# Mutations in a minibinder against a MORN repeat protein

The target was a MORN repeat protein from Alphaproteobacteria.

Target sequence: MNNLFPAPMLFTLLVFPQSLSAQSATHCPMTADDSNCVRVVACIGDEGVWFNGRAFGRGEGTFSGTTSTGLMCEGTWMSRNAFGLGQADGMCEYGRKGRVFYTYQDEYTGTAVGQGAMHSGEKIKIWSGTNVLEYLRGDTGEGIAYLPCDGGSILMG

Starting binder sequence: SEEAEEAAQDIMDLGDGLKSLIEETGIYDDLTEEEQAVVDDFLATSAAVRNGDIPVEEAEALLEGLREGFIAVMKKVRAELRRMRRQ

Predicted starting complex, target first:
Amino acid sequence: MNNLFPAPMLFTLLVFPQSLSAQSATHCPMTADDSNCVRVVACIGDEGVWFNGRAFGRGEGTFSGTTSTGLMCEGTWMSRNAFGLGQADGMCEYGRKGRVFYTYQDEYTGTAVGQGAMHSGEKIKIWSGTNVLEYLRGDTGEGIAYLPCDGGSILMG
Amino acid sequence: SEEAEEAAQDIMDLGDGLKSLIEETGIYDDLTEEEQAVVDDFLATSAAVRNGDIPVEEAEALLEGLREGFIAVMKKVRAELRRMRRQ
């Protein structure tokens, strides 16, 4: 009886690349030159939308990433605006703009913590740094990192 | 203009942020009278922009006059946030 299974073209096509893409979107390698990269994660609104991306630069720079709904977002940031706050300004696909101010930096992990809104009104909670997951784990006290979003916690990782 | 709309939004976002931080930290009553006046004037200016009561250029001048006081208030806000998060 001949086996009808074409080997496994099914296996190779579908699973492997998506996993790698998701991991690389959240990783920021530190380089030996002056370009720095940090992780950026945020809650957008109260319906379970989150943003995952990276920021580049020193003192000021750019950021980019994607929302959990698949929208690409990019923008600029500065470490100190005229009022002494860190600030980021972004735009997602379809002209959706938002702004956040960073008001606190954790002295132990170096994580910058901020808040703001989309111009359409959704509140934003944001965390940036190389040790964001460590900060988020310490905030819970359970060794598990999650985003404390208004619509419910979102498990990181 | 588009620049004026962006500046107005900046002012409103700063006001909303300040209000939220003062509420979260609960430090308003611990501020000096001068610092309380800075918070009150900043929030009033932000509200005036939101309501269309003053042009954005006038609001920018008022907030520039509050800048040093705002920075001083934010030092206390940050200190309280650090204290709260260490617990």

All structures and binding effects described here were computed and would need experimental confirmation.

## E24Q and I71M

Put simply, E24Q with I71M made the binder stick more tightly in the prediction. On helix 3, M71 lay against target F83, as isoleucine had. On helix 1, E24 had lacked a stable partner, whereas Q24 grazed target Q115, which also gained a hydrogen bond from binder S20 and packing from L21. Removing the charge may have helped this helix settle, although the two mutations were not separated. Both were carried forward.

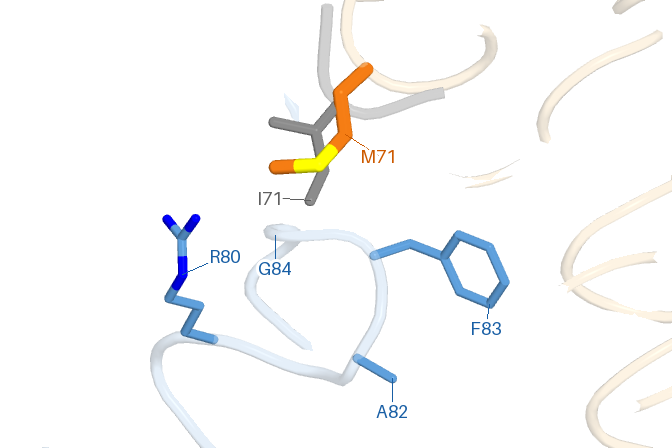
I71M beside target A82 and F83, with the old side chain in gray, the new one in orange and target residues in blue. Here and below, any dashes link polar atoms that lie close in one sampled model; the text follows the consensus of the predictions, so the two can differ.

## F42L

Per the model, F42L probably lowered affinity relative to the best design so far. F42 had reached from helix 2 to target F83, but leucine made no lasting contact. Packing was also lost elsewhere, including between binder L14 and target F101, suggesting that the larger ring helped brace the neighboring helices. F42 was retained.

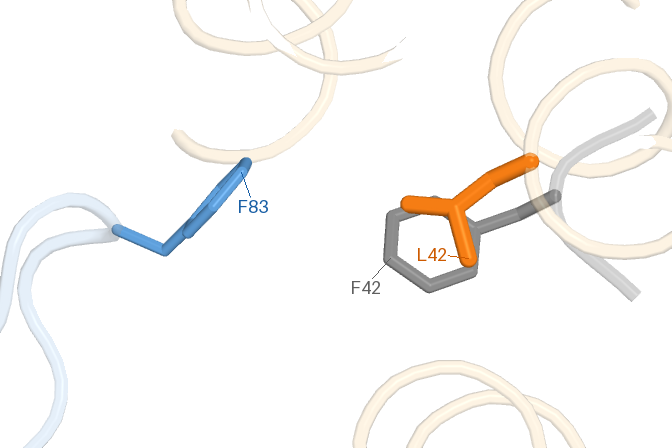
F42L shown with target F83.

## D13I, F42M, R82M and R85F

With D13I, F42M, R82M and R85F in place, the binder was predicted to bind far worse. Previously, binder D13 and R85 had formed salt bridges with target R99 and D106, while F42 and R82 had rested on target F83 and Y104. The variant could not be placed reliably, so its contacts were unknown. Nonpolar side chains cannot form salt bridges, which plausibly contributed, but no single mutation could be blamed. None was kept.

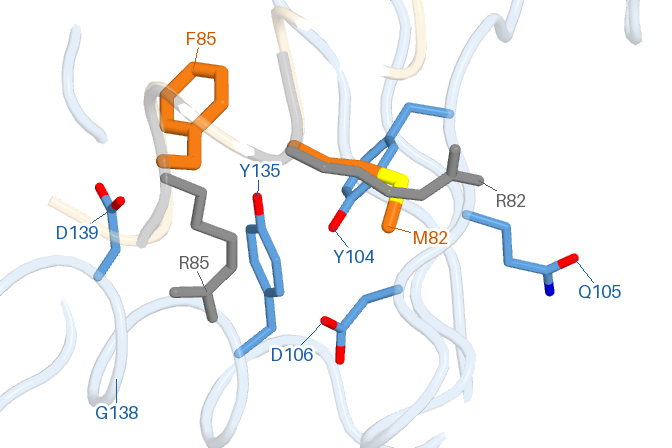
R85F and R82M laid onto the earlier design's pose, near target Y104, D106 and Y135.

## D10L and L21A

With D10L and L21A in place, the modelled binder appeared to outbind the best design so far. Position 10 on helix 1 exchanged a salt bridge with target R99 for packing against F101. Binder L21 had met target T103 and Q115, whereas alanine only brushed Q115. Covering an aromatic ring may have been worth more than the ion pair and the other lost contacts, including that of binder F42 with target F83, although L21A could also have helped. Both mutations were adopted.

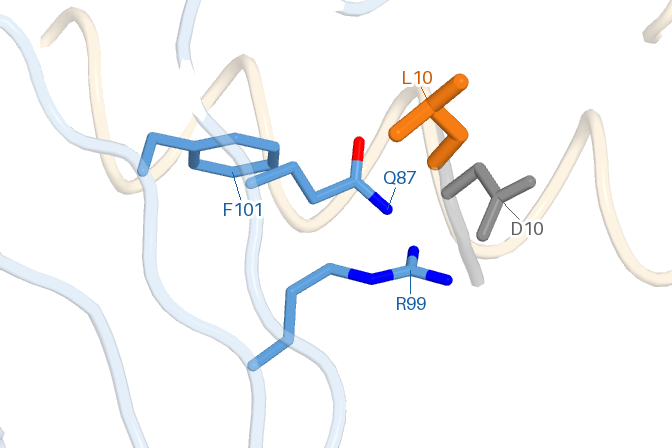
D10L with target Q87, R99 and F101.

## R67K

Per the model, R67K probably impaired recognition of the target severely. Lysine at this helix 3 position lay against target A82 and F83 just as arginine had, and carried the same charge. The contacts therefore did not explain the loss. R67 was retained.

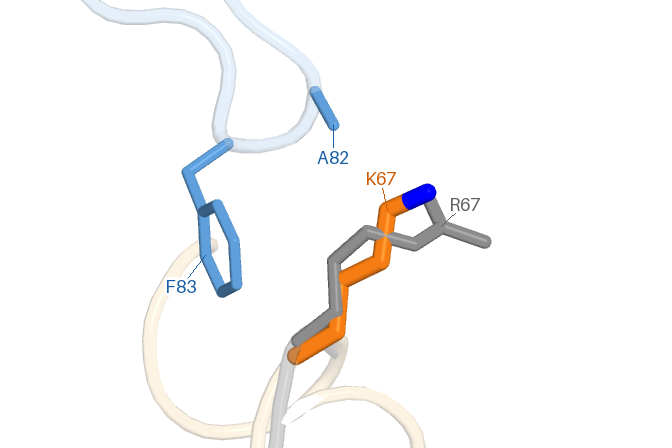
R67K beside target A82 and F83.

## D13V and L14W

D13V with L14W made the binder stick far less tightly in the prediction. On helix 1, D13 had paired with target R99, and L14 had fitted against target F83 and F101. No dependable binding arrangement emerged for the variant. Valine removed the charge and favors helices only weakly, while tryptophan may have been too bulky for the space; either could have been responsible. Both were discarded.

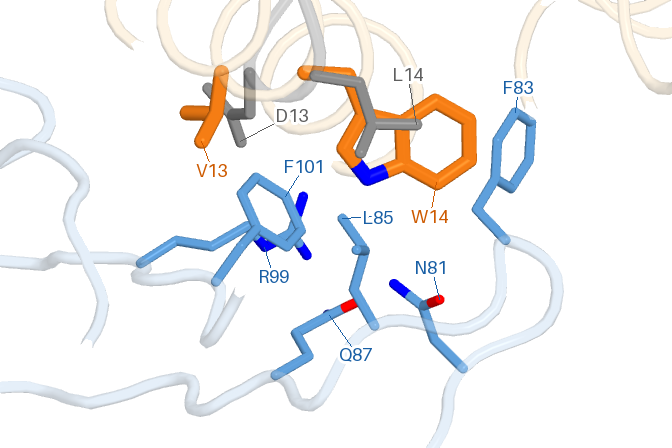
D13V and L14W laid onto the earlier design's pose, near target F83, R99 and F101.

## L10F

Per the model, L10F probably boosted affinity by a large margin. Leucine had contacted target F101, whereas phenylalanine also reached F83 and R99. Binder F42 regained target F83, and binder M74 met target L85. The broad ring likely suited this site because it could span the target's aromatic side chains while lying along the arginine. The mutation was carried forward.

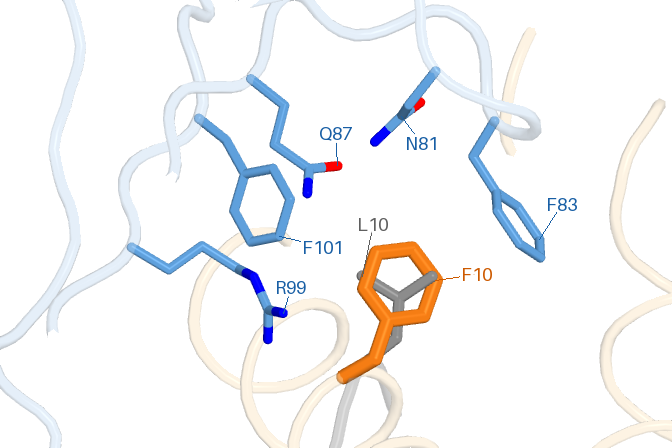
L10F among target F83, R99 and F101.

## F10M, D13T, L63A and L81D

With F10M, D13T, L63A and L81D in place, the modelled binder plausibly bound worse, and it sat differently on the target. M10 kept target F83 and F101 but lost R99. T13 gave up the salt bridge and lay against target F101, Q115 and G116. On helix 3, A63 still met target F83, but D81 lost the leucine's contacts with T103 and Y104. The cost could not be divided among these mutations, and none was kept.

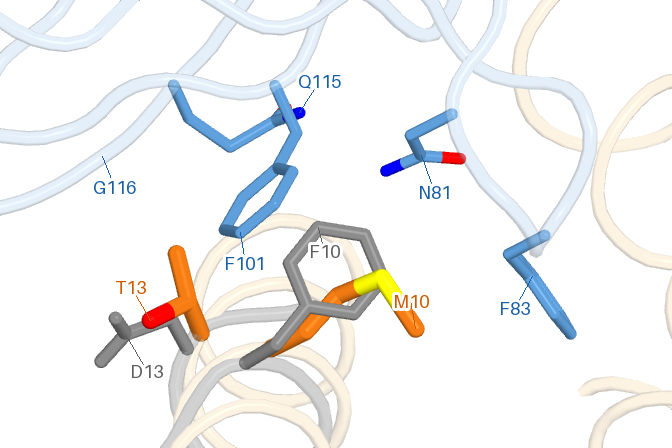
F10M and D13T near target F83, F101 and Q115, with the old binder laid onto the new pose.

## D13A and R86V

With D13A and R86V in place, the binder appeared to underperform the best design so far in the prediction. A13 still touched target F101 but lost both packing and the salt bridge with R99. Binder position 86, at the end of helix 3, had no stable partner before or after, making the missing aspartate the likelier cause. Neither mutation was adopted.

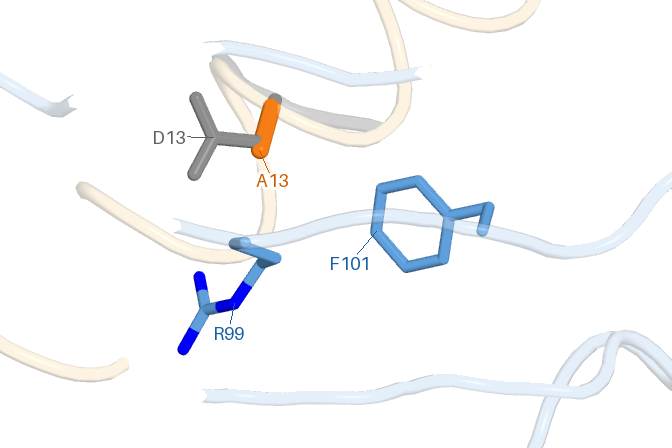
D13A beside target R99 and F101.

## L63K and R78L

Per the model, L63K with R78L probably impaired recognition greatly. K63 only skimmed target F83, where leucine had packed, while L78 kept the arginine's contact with target T103. Binder F42 also lost target F83, and M74 lost target L85 and T103. A charge beside the nonpolar patch, the shorter side chain at 78, or both may have unsettled helix 3. The pair was discarded.

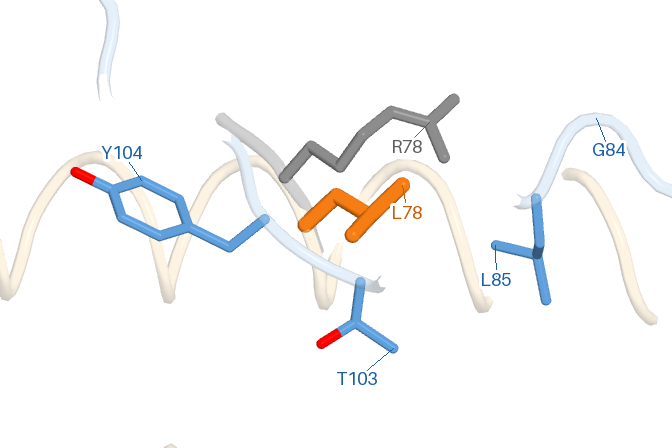
R78L with target L85, T103 and Y104.

## G17F, D53E, A59G and M71I

Together, G17F, D53E, A59G and M71I were predicted to make the binder stick more tightly. Glycine on helix 1 had offered no lasting contact, whereas F17 spread across target L85, F101, T103 and Q115. Binder positions 53, in a loop, and 59, on helix 3, still had no stable partner, and the restored I71 met target F83 as methionine had. Filling the space at 17 was the most plausible source of the gain, although it was not tested alone. All four were carried forward.

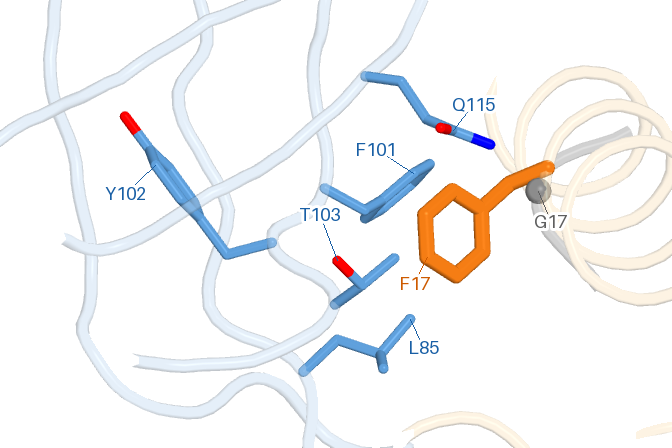
G17F facing target L85, F101, T103 and Q115.

## Q24N

Per the model, Q24N probably did not alter affinity appreciably. Both amides made only glancing contact with target Q115, suggesting that their length mattered little at this edge of the interface. Q24 was retained.

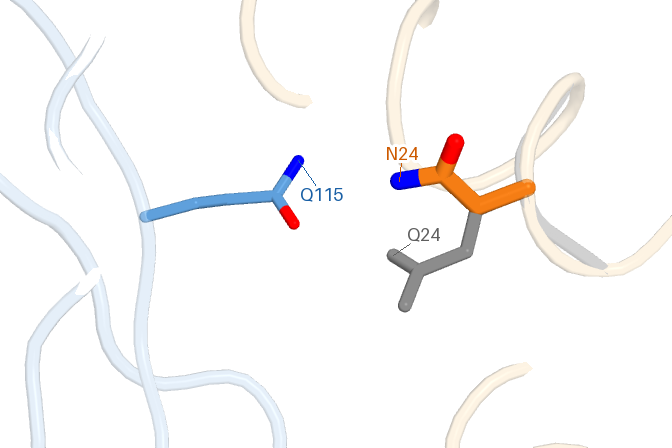
Q24N near target Q115, with the old binder laid onto the new pose.

## L63A and R86E

With L63A and R86E in place, the binder was expected to bind about the same. Alanine reduced the leucine's packing against target F83 to a light touch, and binder F10 lost contact with target R99. Position 86 remained unengaged despite the charge reversal. The bulk of L63 thus seemed dispensable, unless the mutations offset each other. Neither was adopted.

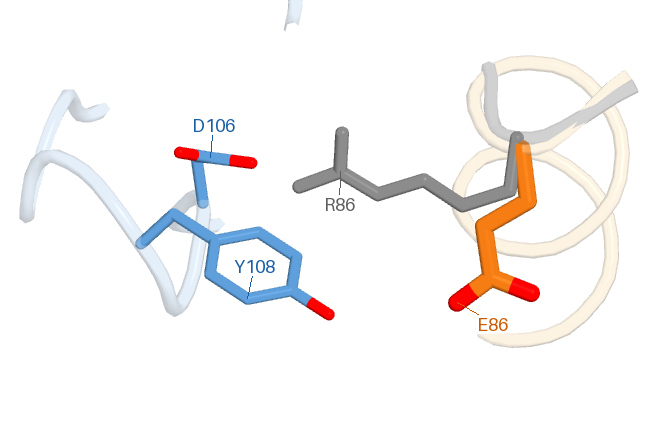
R86E shown with target D106 and Y108.

## E6D and F17L

With E6D and F17L in place, the modelled binder appeared to match the best design so far. The shorter D6 on helix 1 lost its salt bridge with target R99. L17 kept target F101, T103 and Q115 but no longer reached L85, while binder Q24 gained a hydrogen bond to Q115. A sizable nonpolar side chain, aromatic or not, may therefore have sufficed at 17. E6 and F17 were retained.

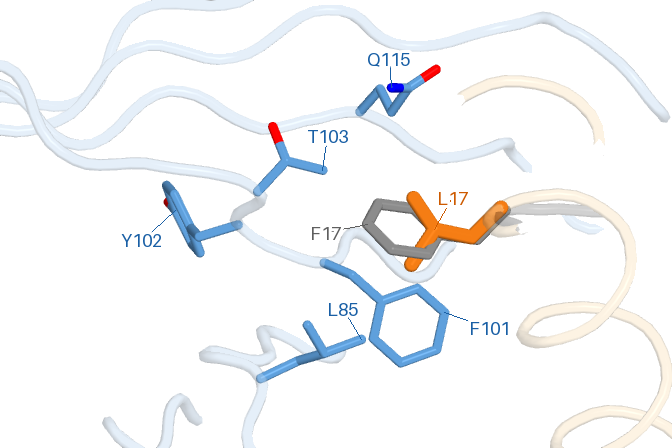
F17L with target L85, F101, T103 and Q115.

## R86K

Per the model, R86K probably left recognition of the target intact. Neither side chain engaged the target consistently, as expected for a position outside the interface. R86 was retained.

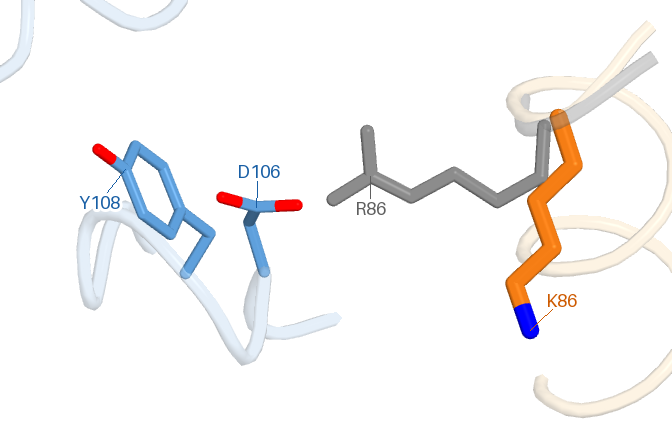
R86K shown with target D106 and Y108.

## D10F, G17F, L21A, E24Q, D53E and A59G combined

The best design overall was the variant that introduced G17F, D53E, A59G and M71I. It differed from the start by D10F, G17F, L21A, E24Q, D53E and A59G, and was predicted to bind far better, with a confidently modelled interface.

Final binder sequence: SEEAEEAAQFIMDLGDFLKSAIEQTGIYDDLTEEEQAVVDDFLATSAAVRNGEIPVEEGEALLEGLREGFIAVMKKVRAELRRMRRQ

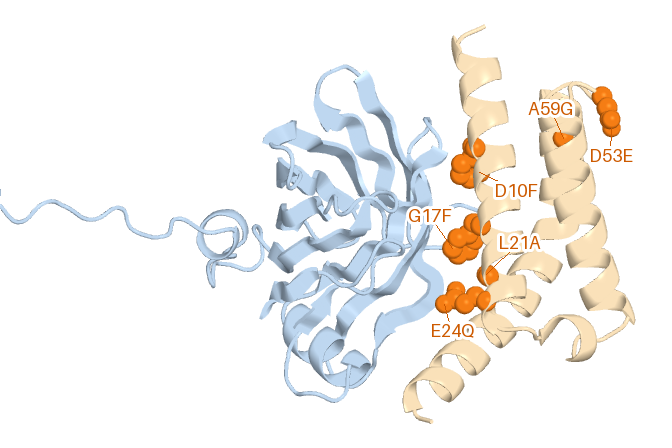
The whole final complex, with the target in pale blue, the binder in pale orange and side chains that differ from the start as orange spheres.

The predictions favored nonpolar coverage of target F83 and L85, in a loop, and F101 and T103, on a strand. Binder helix 1 supplied this through phenylalanine at 10, the clearest single gain, leucine at 14, and phenylalanine or leucine at 17. Binder F42, R67, F70 and I71 surrounded target F83, and M74 covered L85. Further along helix 3, R78, L81 and R82 lay against target Y104, while R85 engaged target Y135 and D139. Binder S20 hydrogen-bonded to target Q115, and aspartate at 13 appeared to be the preferred partner for target R99: every variant lacking it fared worse, although it was never replaced alone.

Binder positions 6, 24 and 86 tolerated conservative mutations, and 63 tolerated alanine. The predictions disfavored leucine at 42 and lysine at 67 individually. On evidence from combined mutations only, they also argued against tryptophan at 14, a charge at 63 or 81, and nonpolar replacements for the arginines at 78, 82 and 85.